# Reading a nanobody interface on a tetratricopeptide repeat protein

Target, a tetratricopeptide repeat protein from Enterobacteriaceae (possibly one domain of it): CWTKGTRSVMLDTAVKDCTRAIELSEDTSGPLDSRAMVWFRLGRFEDALADLDAVLAAEPGQAASRFLRAVVLQQLRRDAEAASELKIARRITPSV

Starting nanobody: EVQLVESGGGLVQAGGSLRLSCVASGIITDDSFLAWYRQPPGNERDWVATIFQGITLYADSVKGRFTVSRDNAKNTLYLQMNSLEPEDTATYYCWDFFKEIWGQGTLVTVSS

Predicted complex (target, then binder):
Amino acid sequence: CWTKGTRSVMLDTAVKDCTRAIELSEDTSGPLDSRAMVWFRLGRFEDALADLDAVLAAEPGQAASRFLRAVVLQQLRRDAEAASELKIARRITPSV
Amino acid sequence: EVQLVESGGGLVQAGGSLRLSCVASGIITDDSFLAWYRQPPGNERDWVATIFQGITLYADSVKGRFTVSRDNAKNTLYLQMNSLEPEDTATYYCWDFFKEIWGQGTLVTVSS
């Protein structure tokens, strides 16, 4: 779903694909990240935040999810929480 | 498949300005999740700025001096660096959070 979502800009289809992948997957972190991004594009910021919270509960060290969470919090006008998230995110250097 | 190539680095006097470019071999859109990082000599890579759908985030040390932007038509990410200080000396890298790829880096040296 994440790969399909990034290769195709079909938001409704992407939400359904990510939701299906979450239902079928043993590791839900990737599909949850992808669905959070689609929710964000749809302006569904609370839904995006919930998916990101689930990712970060399982994988606290995911830099992309941390930065996206900070973006979502800014859109919700929760600037102090966004600033706190950025402090955490900046300490995480993406590996590869 | 996708590559990121940074350019625009060089030697600059303190107080000066530079504009870095990061050209992607693939397509950049508003949905791209892109960032600039920098690695000072002998230190770890440190986050500089992030851009997603026109929303920008900056490290406190560069806020007000650096501006990240994106030109989707040119598949290019930019970093405008003003009021440069010697502490800004580093190799600057662009990063794509979704594709999980780094560029090769471009060196910026700020002399006093």
């Amino acid at each position: 779903c994440w790969t399909k979502g990034t290769r195709s800009v079909m938001l409704d289809t992407a939400v359904k694909d990510c939701t299906r992948a979450i239902e079928l997957s043993e590791d839900t972190s990737g599909p949850l990240d992808s669905r959070a991004m689609v929710w964000f594009r749809l302006g569904r910021f609370e839904d995006a935040l919930a998916d990101l919270d689930a990712v970060l509960a399982a994988e606290p060290g995911q830099a992309a999810s941390r930065f996206l969470r900070a973006v979502v919090l800014q859109q919700l006008r929760r600037d102090a929480e966004a600033a706190s998230e950025l402090k955490i995110a900046r300490r995480i250097t993406p590996s590869v | 498949e996708v590559q990121l190539v940074e350019s625009g680095g060089g030697l600059v006097q303190a107080g000066g300005s530079l504009r870095l470019s990061c050209v992607a071999s693939g397509i950049i859109t508003d949905d791209s999740f892109l960032a600039w990082y920098r690695q000072p000599p002998g230190n770890e890579r440190d986050w500089v700025a992030t851009i997603f759908q026109g929303i920008t985030l900056y490290a406190d040390s560069v806020k007000g001096r650096f501006t990240v932007s994106r030109d989707n038509a040119k598949n290019t990410l930019y970093l405008q660096m003003n009021s440069l200080e010697p502490e800004d000396t580093a190799t600057y890298y662009c990063w794509d959070f979704f594709k999980e790829i780094w560029g090769q880096g471009t060196l910026v040296t700020v002399s006093s």

The site spans helices bearing the target's M37, F40, R41, A64, F67, L68, V71, L86 and R90, plus a loop from I92 to V96. Numbering is sequential along each chain, with no antibody scheme. All structures and binding effects here are model predictions, so experiments might show something different.

Every mutation is in the nanobody. Each candidate is built on and compared with the working design, the best so far.

## 1. F33M and F52W

What happens with F33M in CDR1 and F52W in CDR2?

The pair brings a predicted gain and enters the working design. M33 keeps phenylalanine's contacts with the target's A64, F67 and L68. W52 still meets F40 and L68 and adds M37 and V71, so its larger ring may cover this nonpolar patch better.

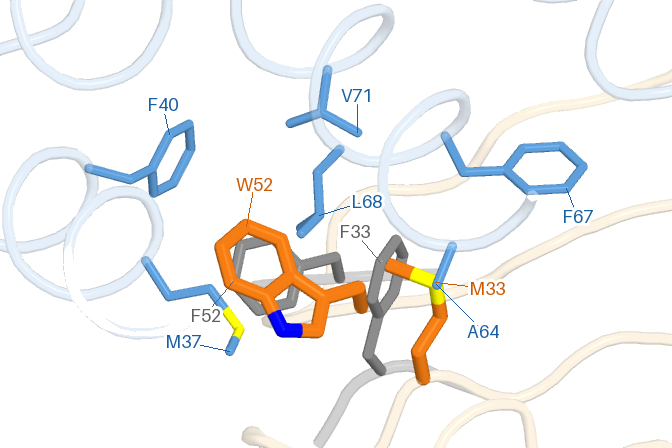
F33M and F52W beside M37, F40, F67 and L68, with old side chains gray, new ones orange and target residues blue. The close-ups each come from a single predicted structure, whose polar contacts are dashed; a bond that most other predictions lack is treated as absent in the text.

## 2. L57N, F97Y and F98L

How does CDR2's L57N fare alongside F97Y and F98L in CDR3?

The predicted loss is large, and no reliable pose emerges. Nanobody L57 had touched the target's F67, V71 and L86, F97 had touched A63, A64 and F67, and F98 had touched M37. Polar groups at 57 and 97 may suit these greasy surfaces poorly.

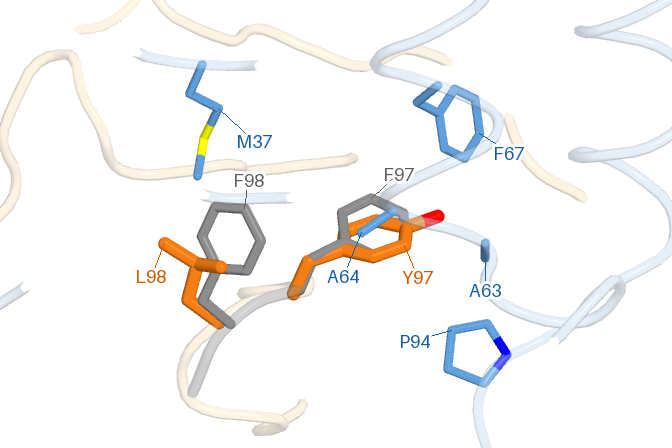
F97Y and F98L overlaid on the earlier pose, near M37, A64 and F67.

## 3. W52F, Q53R and F98Q

What follows from W52F and Q53R in CDR2, with F98Q?

By the model, this candidate is much less likely to bind. F52 gives up the target's V71, and Q98 trades M37 for W2. R53 reaches F40 but brings positive charge near the target's R41, which probably repels it.

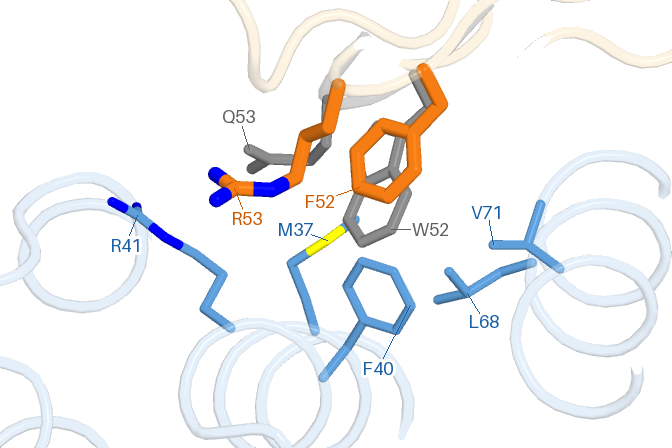
W52F and Q53R with F40, R41 and V71.

## 4. I55F and W95Y

Where do I55F in CDR2 and W95Y in CDR3 lead?

They give a predicted gain, and both are kept. F55 extends isoleucine's contacts from the target's F40 and V71 to Q75. Y95 stays against P94, while nanobody Y37, R45 and F97 gain contacts with T93, V96 and P94, respectively. The smaller ring may let that target loop settle closer.

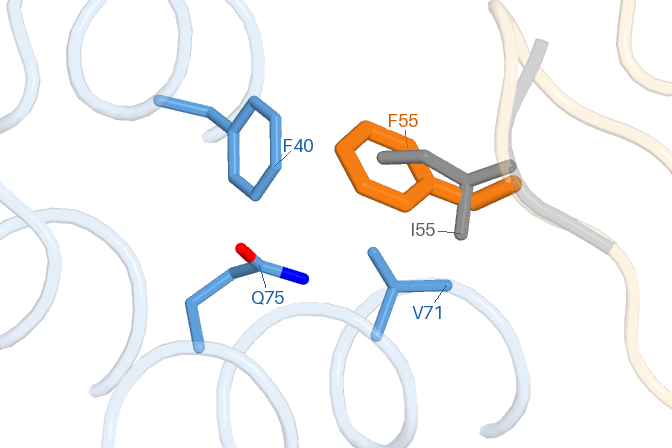
I55F with F40, V71 and Q75.

## 5. D31A and F55D

What comes of pairing CDR1's D31A with F55D?

A predicted loss follows. A31 touches the target's W2 and T6 but cannot keep aspartate's salt bridge to R41. D55 hydrogen-bonds to Q75 yet leaves F40, plausibly a poor exchange for aromatic packing.

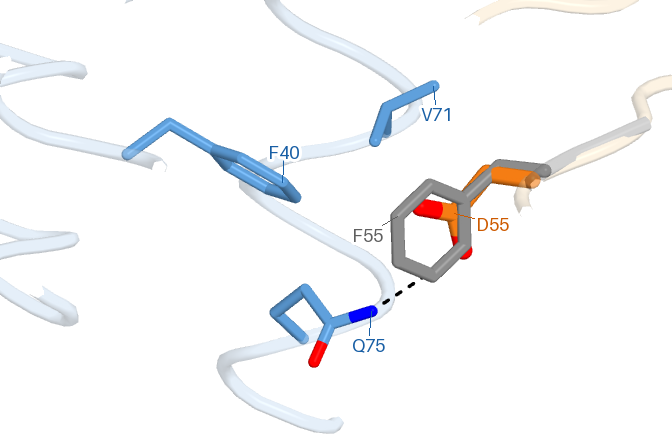
F55D beside F40, V71 and Q75.

## 6. L57G and Y95D

How does the model judge L57G with Y95D?

It finds binding far less likely and cannot place the nanobody with confidence. Glycine removes the side chain that met the target's F67, V71 and L86, while aspartate substitutes a charge for the ring against P94. Either could undermine nonpolar packing.

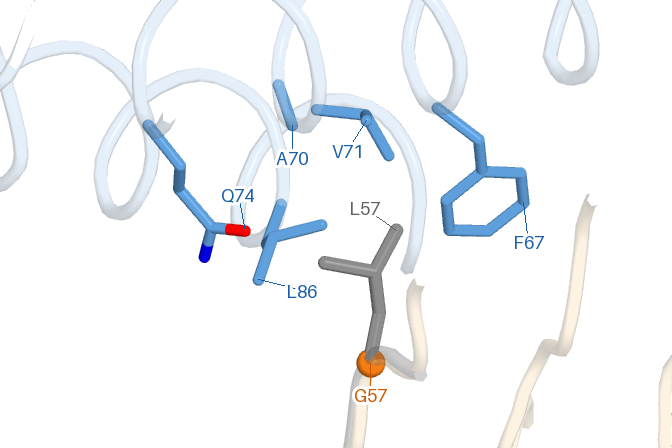
L57G superimposed on the earlier pose, near F67, V71 and L86.

## 7. D31Y and F97G

What is the effect of D31Y plus F97G?

The result is a predicted loss. Y31 meets the target's W2 and M37, but a hydrogen bond replaces the salt bridge to R41. G97 only grazes A64, where phenylalanine had covered A64, F67 and P94, probably leaving a gap.

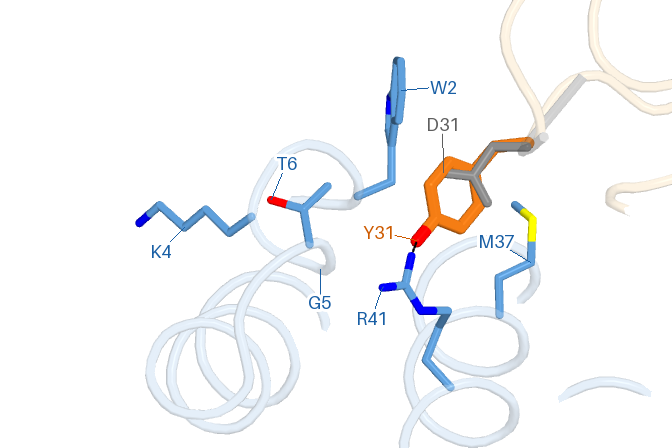
D31Y with W2, M37 and R41.

## 8. D30M, M33Y and F55L

How do D30M and M33Y in CDR1 combine with F55L?

They produce a large predicted loss. Position 30 has no lasting target contact either way. Y33 gains M37 and backbone hydrogen bonds to the target's A64 and L68 but loses F67, while L55 retains only F40. The pose shifts, perhaps because tyrosine crowds its spot.

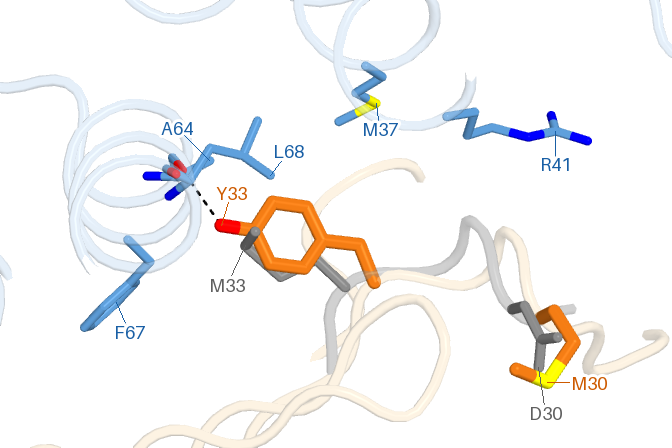
M33Y and D30M, with M37, A64, F67 and L68.

## 9. F55D, F97Y and F98M

What happens when F55D joins F97Y and F98M?

Binding becomes much less likely by the model, and the pose is uncertain. Aspartate puts charge where a ring met the target's F40 and V71, tyrosine adds a hydroxyl near A64, F67 and P94, and methionine replaces the ring against M37. Both candidates with F97Y lack a dependable pose, though neither isolates it.

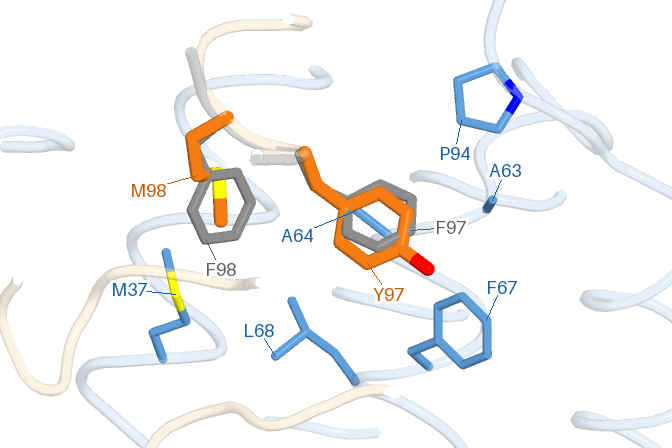
F97Y and F98M placed on the earlier pose, near M37, A64, F67 and P94.

## 10. W52F, Q53M and F55L

How does CDR2 respond to W52F, Q53M and F55L?

This combination is a predicted loss. M53 lies against the target's F40 and R41, which glutamine only brushed. However, F52 loses V71 and L55 loses Q75, suggesting that the smaller side chains cover this helix less well.

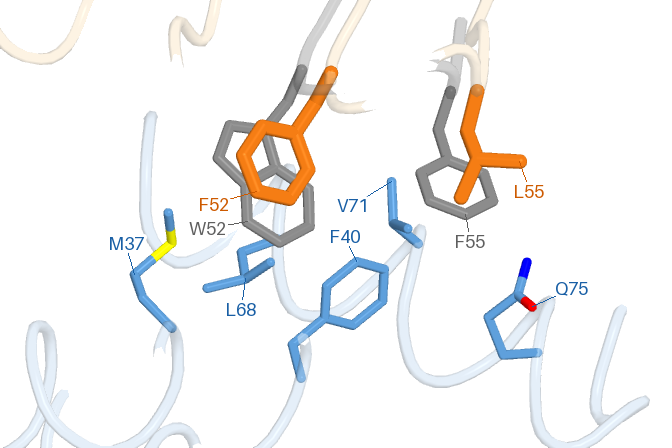
W52F and F55L with F40, V71 and Q75.

## 11. W52F, F55I and Y95W

What if W52F, F55I and Y95W restore three starting residues?

The model predicts a large loss. I55 keeps the same target partners, but F52 again lets go of V71. W95 still touches P94, while nanobody Y37 and R45 lose their packing against T93 and V96. Fit seems to suffer at both helix and loop.

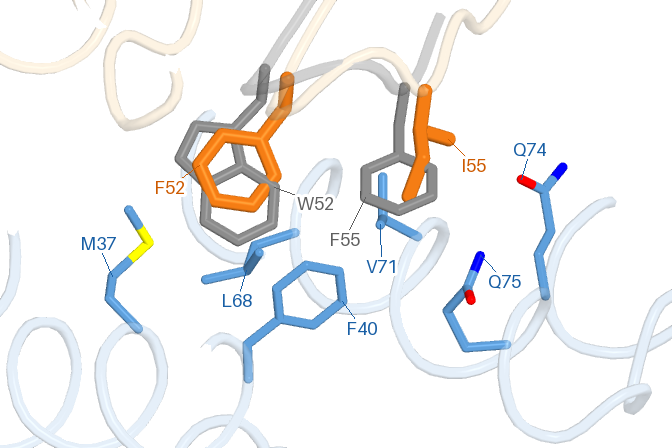
W52F and F55I beside F40, L68, V71 and Q75.

## 12. F55Y and L57P

What do F55Y and L57P do together?

They make the nanobody far less likely to bind, by the model. Y55 retains the target's F40 and V71 and hydrogen-bonds to Q75. P57 loses V71, and its rigid backbone may distort CDR2. The salt bridge to the target's R90 passes from nanobody D46 to D60.

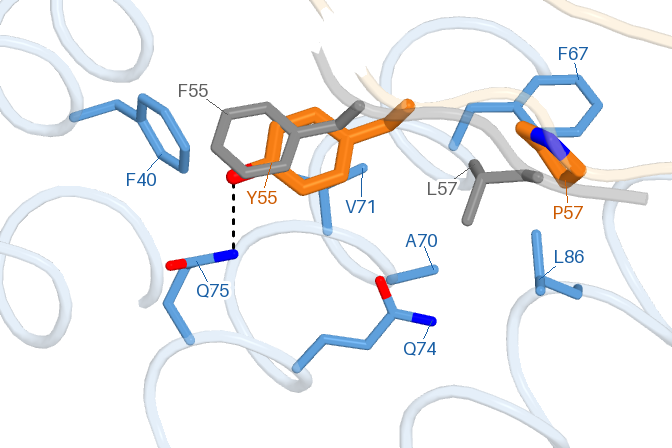
F55Y and L57P with F40, V71, Q75 and L86.

## 13. Y58S and Y95W

How does CDR2's Y58S fare with Y95W?

The outcome is a predicted loss. S58 drops a marginal contact with the target's L86. W95 keeps P94, but the three loop contacts gained in candidate 4 disappear, supporting the idea that tyrosine fits here better than tryptophan.

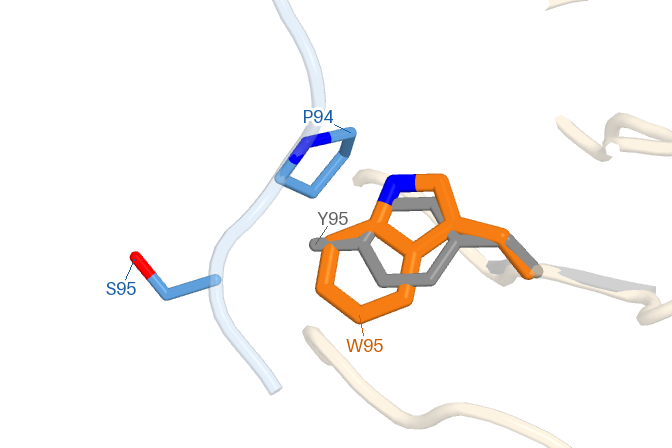
Y95W beside P94 and S95.

## 14. T50E, Q53E and F98M

What results from T50E and Q53E in CDR2, plus F98M?

A large predicted loss results. E53 forms a salt bridge with the target's R41, and M98 adds W2 to its M37 contact. E50, however, sets a charge against F67 where threonine sat, which may be costly. Nanobody M33, W52 and F97 also lose F67, M37 and P94, respectively.

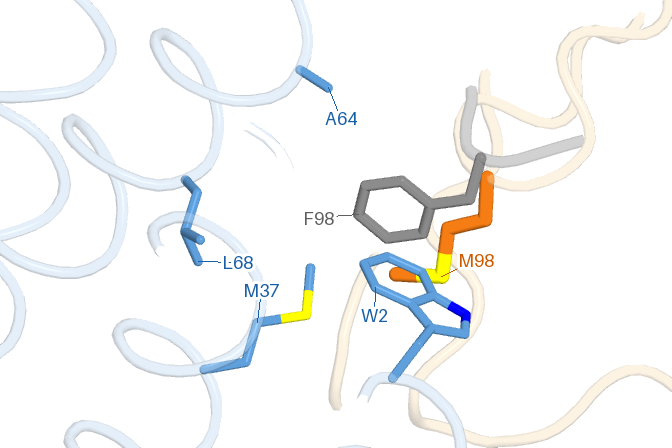
F98M with W2, M37, A64 and L68.

## 15. L57F and F98I

Where does L57F with F98I leave the design?

It is less likely to bind, by the model. F57 keeps leucine's target partners, but I98 scarcely reaches M37, perhaps for want of a broad ring. Framework residues D46 and W47 also lose the target's R90 and L86, respectively, though D60 takes over the salt bridge.

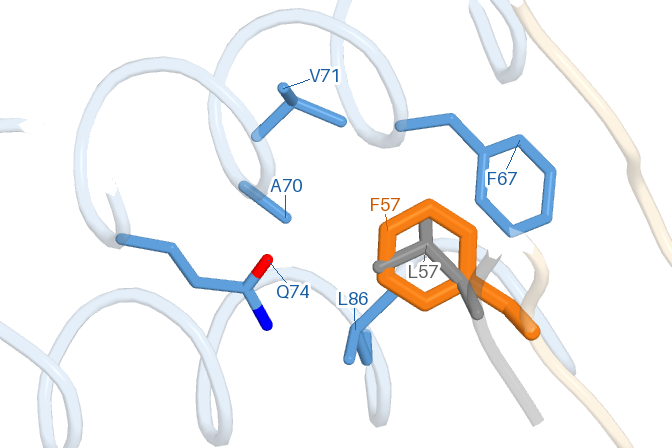
L57F near F67, V71 and L86.

## 16. F55M and Y95Q

What should be expected of F55M with Y95Q?

The predicted loss is large, with no trustworthy pose. Flexible chains replace two rings, one against the target's F40, V71 and Q75 and the other against P94. Both spots may prefer a flat, rigid surface.

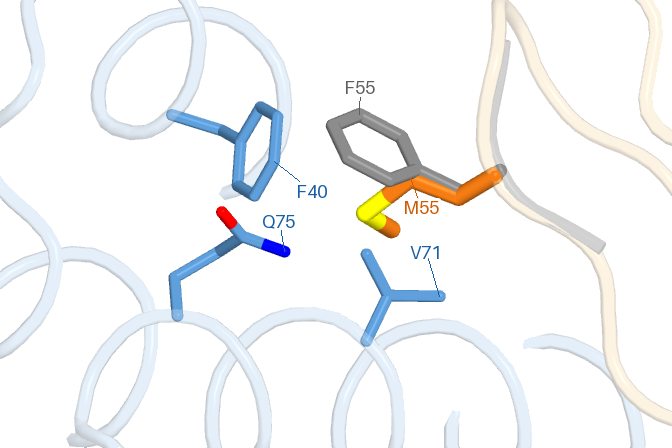
F55M mapped onto the earlier pose, with F40, V71 and Q75.

## 17. T56P, F98Y and K99R

How does T56P in CDR2 fare with F98Y and K99R in CDR3?

The model finds this candidate more likely to bind, and it becomes the working design. Y98 keeps a ring against the target's M37 and adds A64. Positions 56 and 99 make no stable target contact before or after. Proline might stiffen CDR2, but no single mutation can be credited.

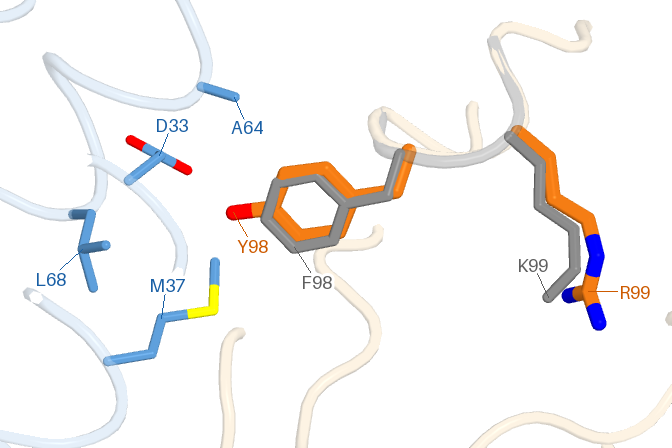
F98Y and K99R, with D33, M37, A64 and L68.

## 18. L57F and Y95N

What happens when L57F accompanies Y95N?

The pair gives a predicted loss. F57 adds the target's Q74 to leucine's contacts with F67, A70, V71 and L86, and N95 still touches P94, though with less surface to offer. Nanobody R45 loses V96, and D46 loses its R90 salt bridge, as it did with L57F before. Extra bulk at 57 may disturb the neighboring framework.

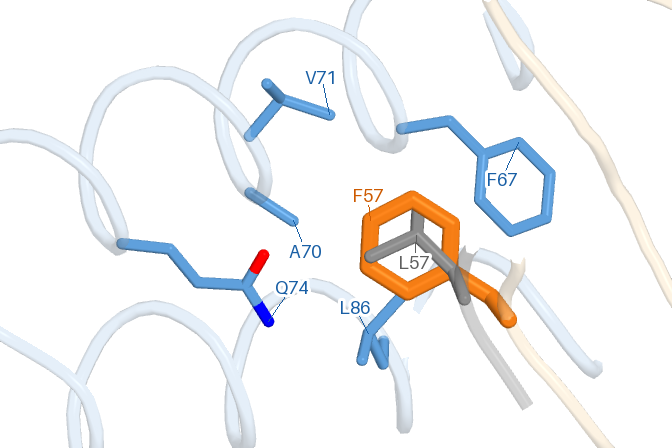
L57F with F67, A70, V71, Q74 and L86.

## The final design

Candidate 17 is the best overall, with a confidently modelled interface and a large predicted gain over the start. It carries F33M, F52W, I55F, T56P, W95Y, F98Y and K99R.

Final nanobody: EVQLVESGGGLVQAGGSLRLSCVASGIITDDSMLAWYRQPPGNERDWVATIWQGFPLYADSVKGRFTVSRDNAKNTLYLQMNSLEPEDTATYYCYDFYREIWGQGTLVTVSS

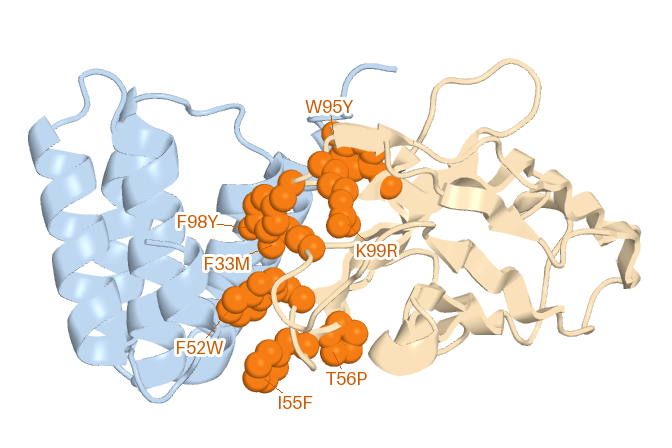
The final complex, with the target pale blue, the nanobody pale orange and side chains that differ from the start as orange spheres.

## What this target wants

The predictions favor close nonpolar packing across the helices, although mutations always came in groups, so each preference is an inference. Nanobody W52 and F55 spread broad rings over the target's F40 and V71, while M33 and L57 supply aliphatic chains around F67. In CDR3, the favored residues are aromatic: Y95 against P94, F97 against A64 and F67, and Y98 against M37 and A64.

Acidic D31 and D46 pair with the target's R41 and R90. Framework residue W47 covers F67 and L86, while Y37, R45 and W102 hold the target's loop.

The predictions disfavor charge at nanobody positions 50, 55 and 95, positive charge at 53, smaller side chains at 52 and 55, and replacing L57 or F97. A new hydrogen bond or salt bridge does not rescue any candidate that also gives up core packing.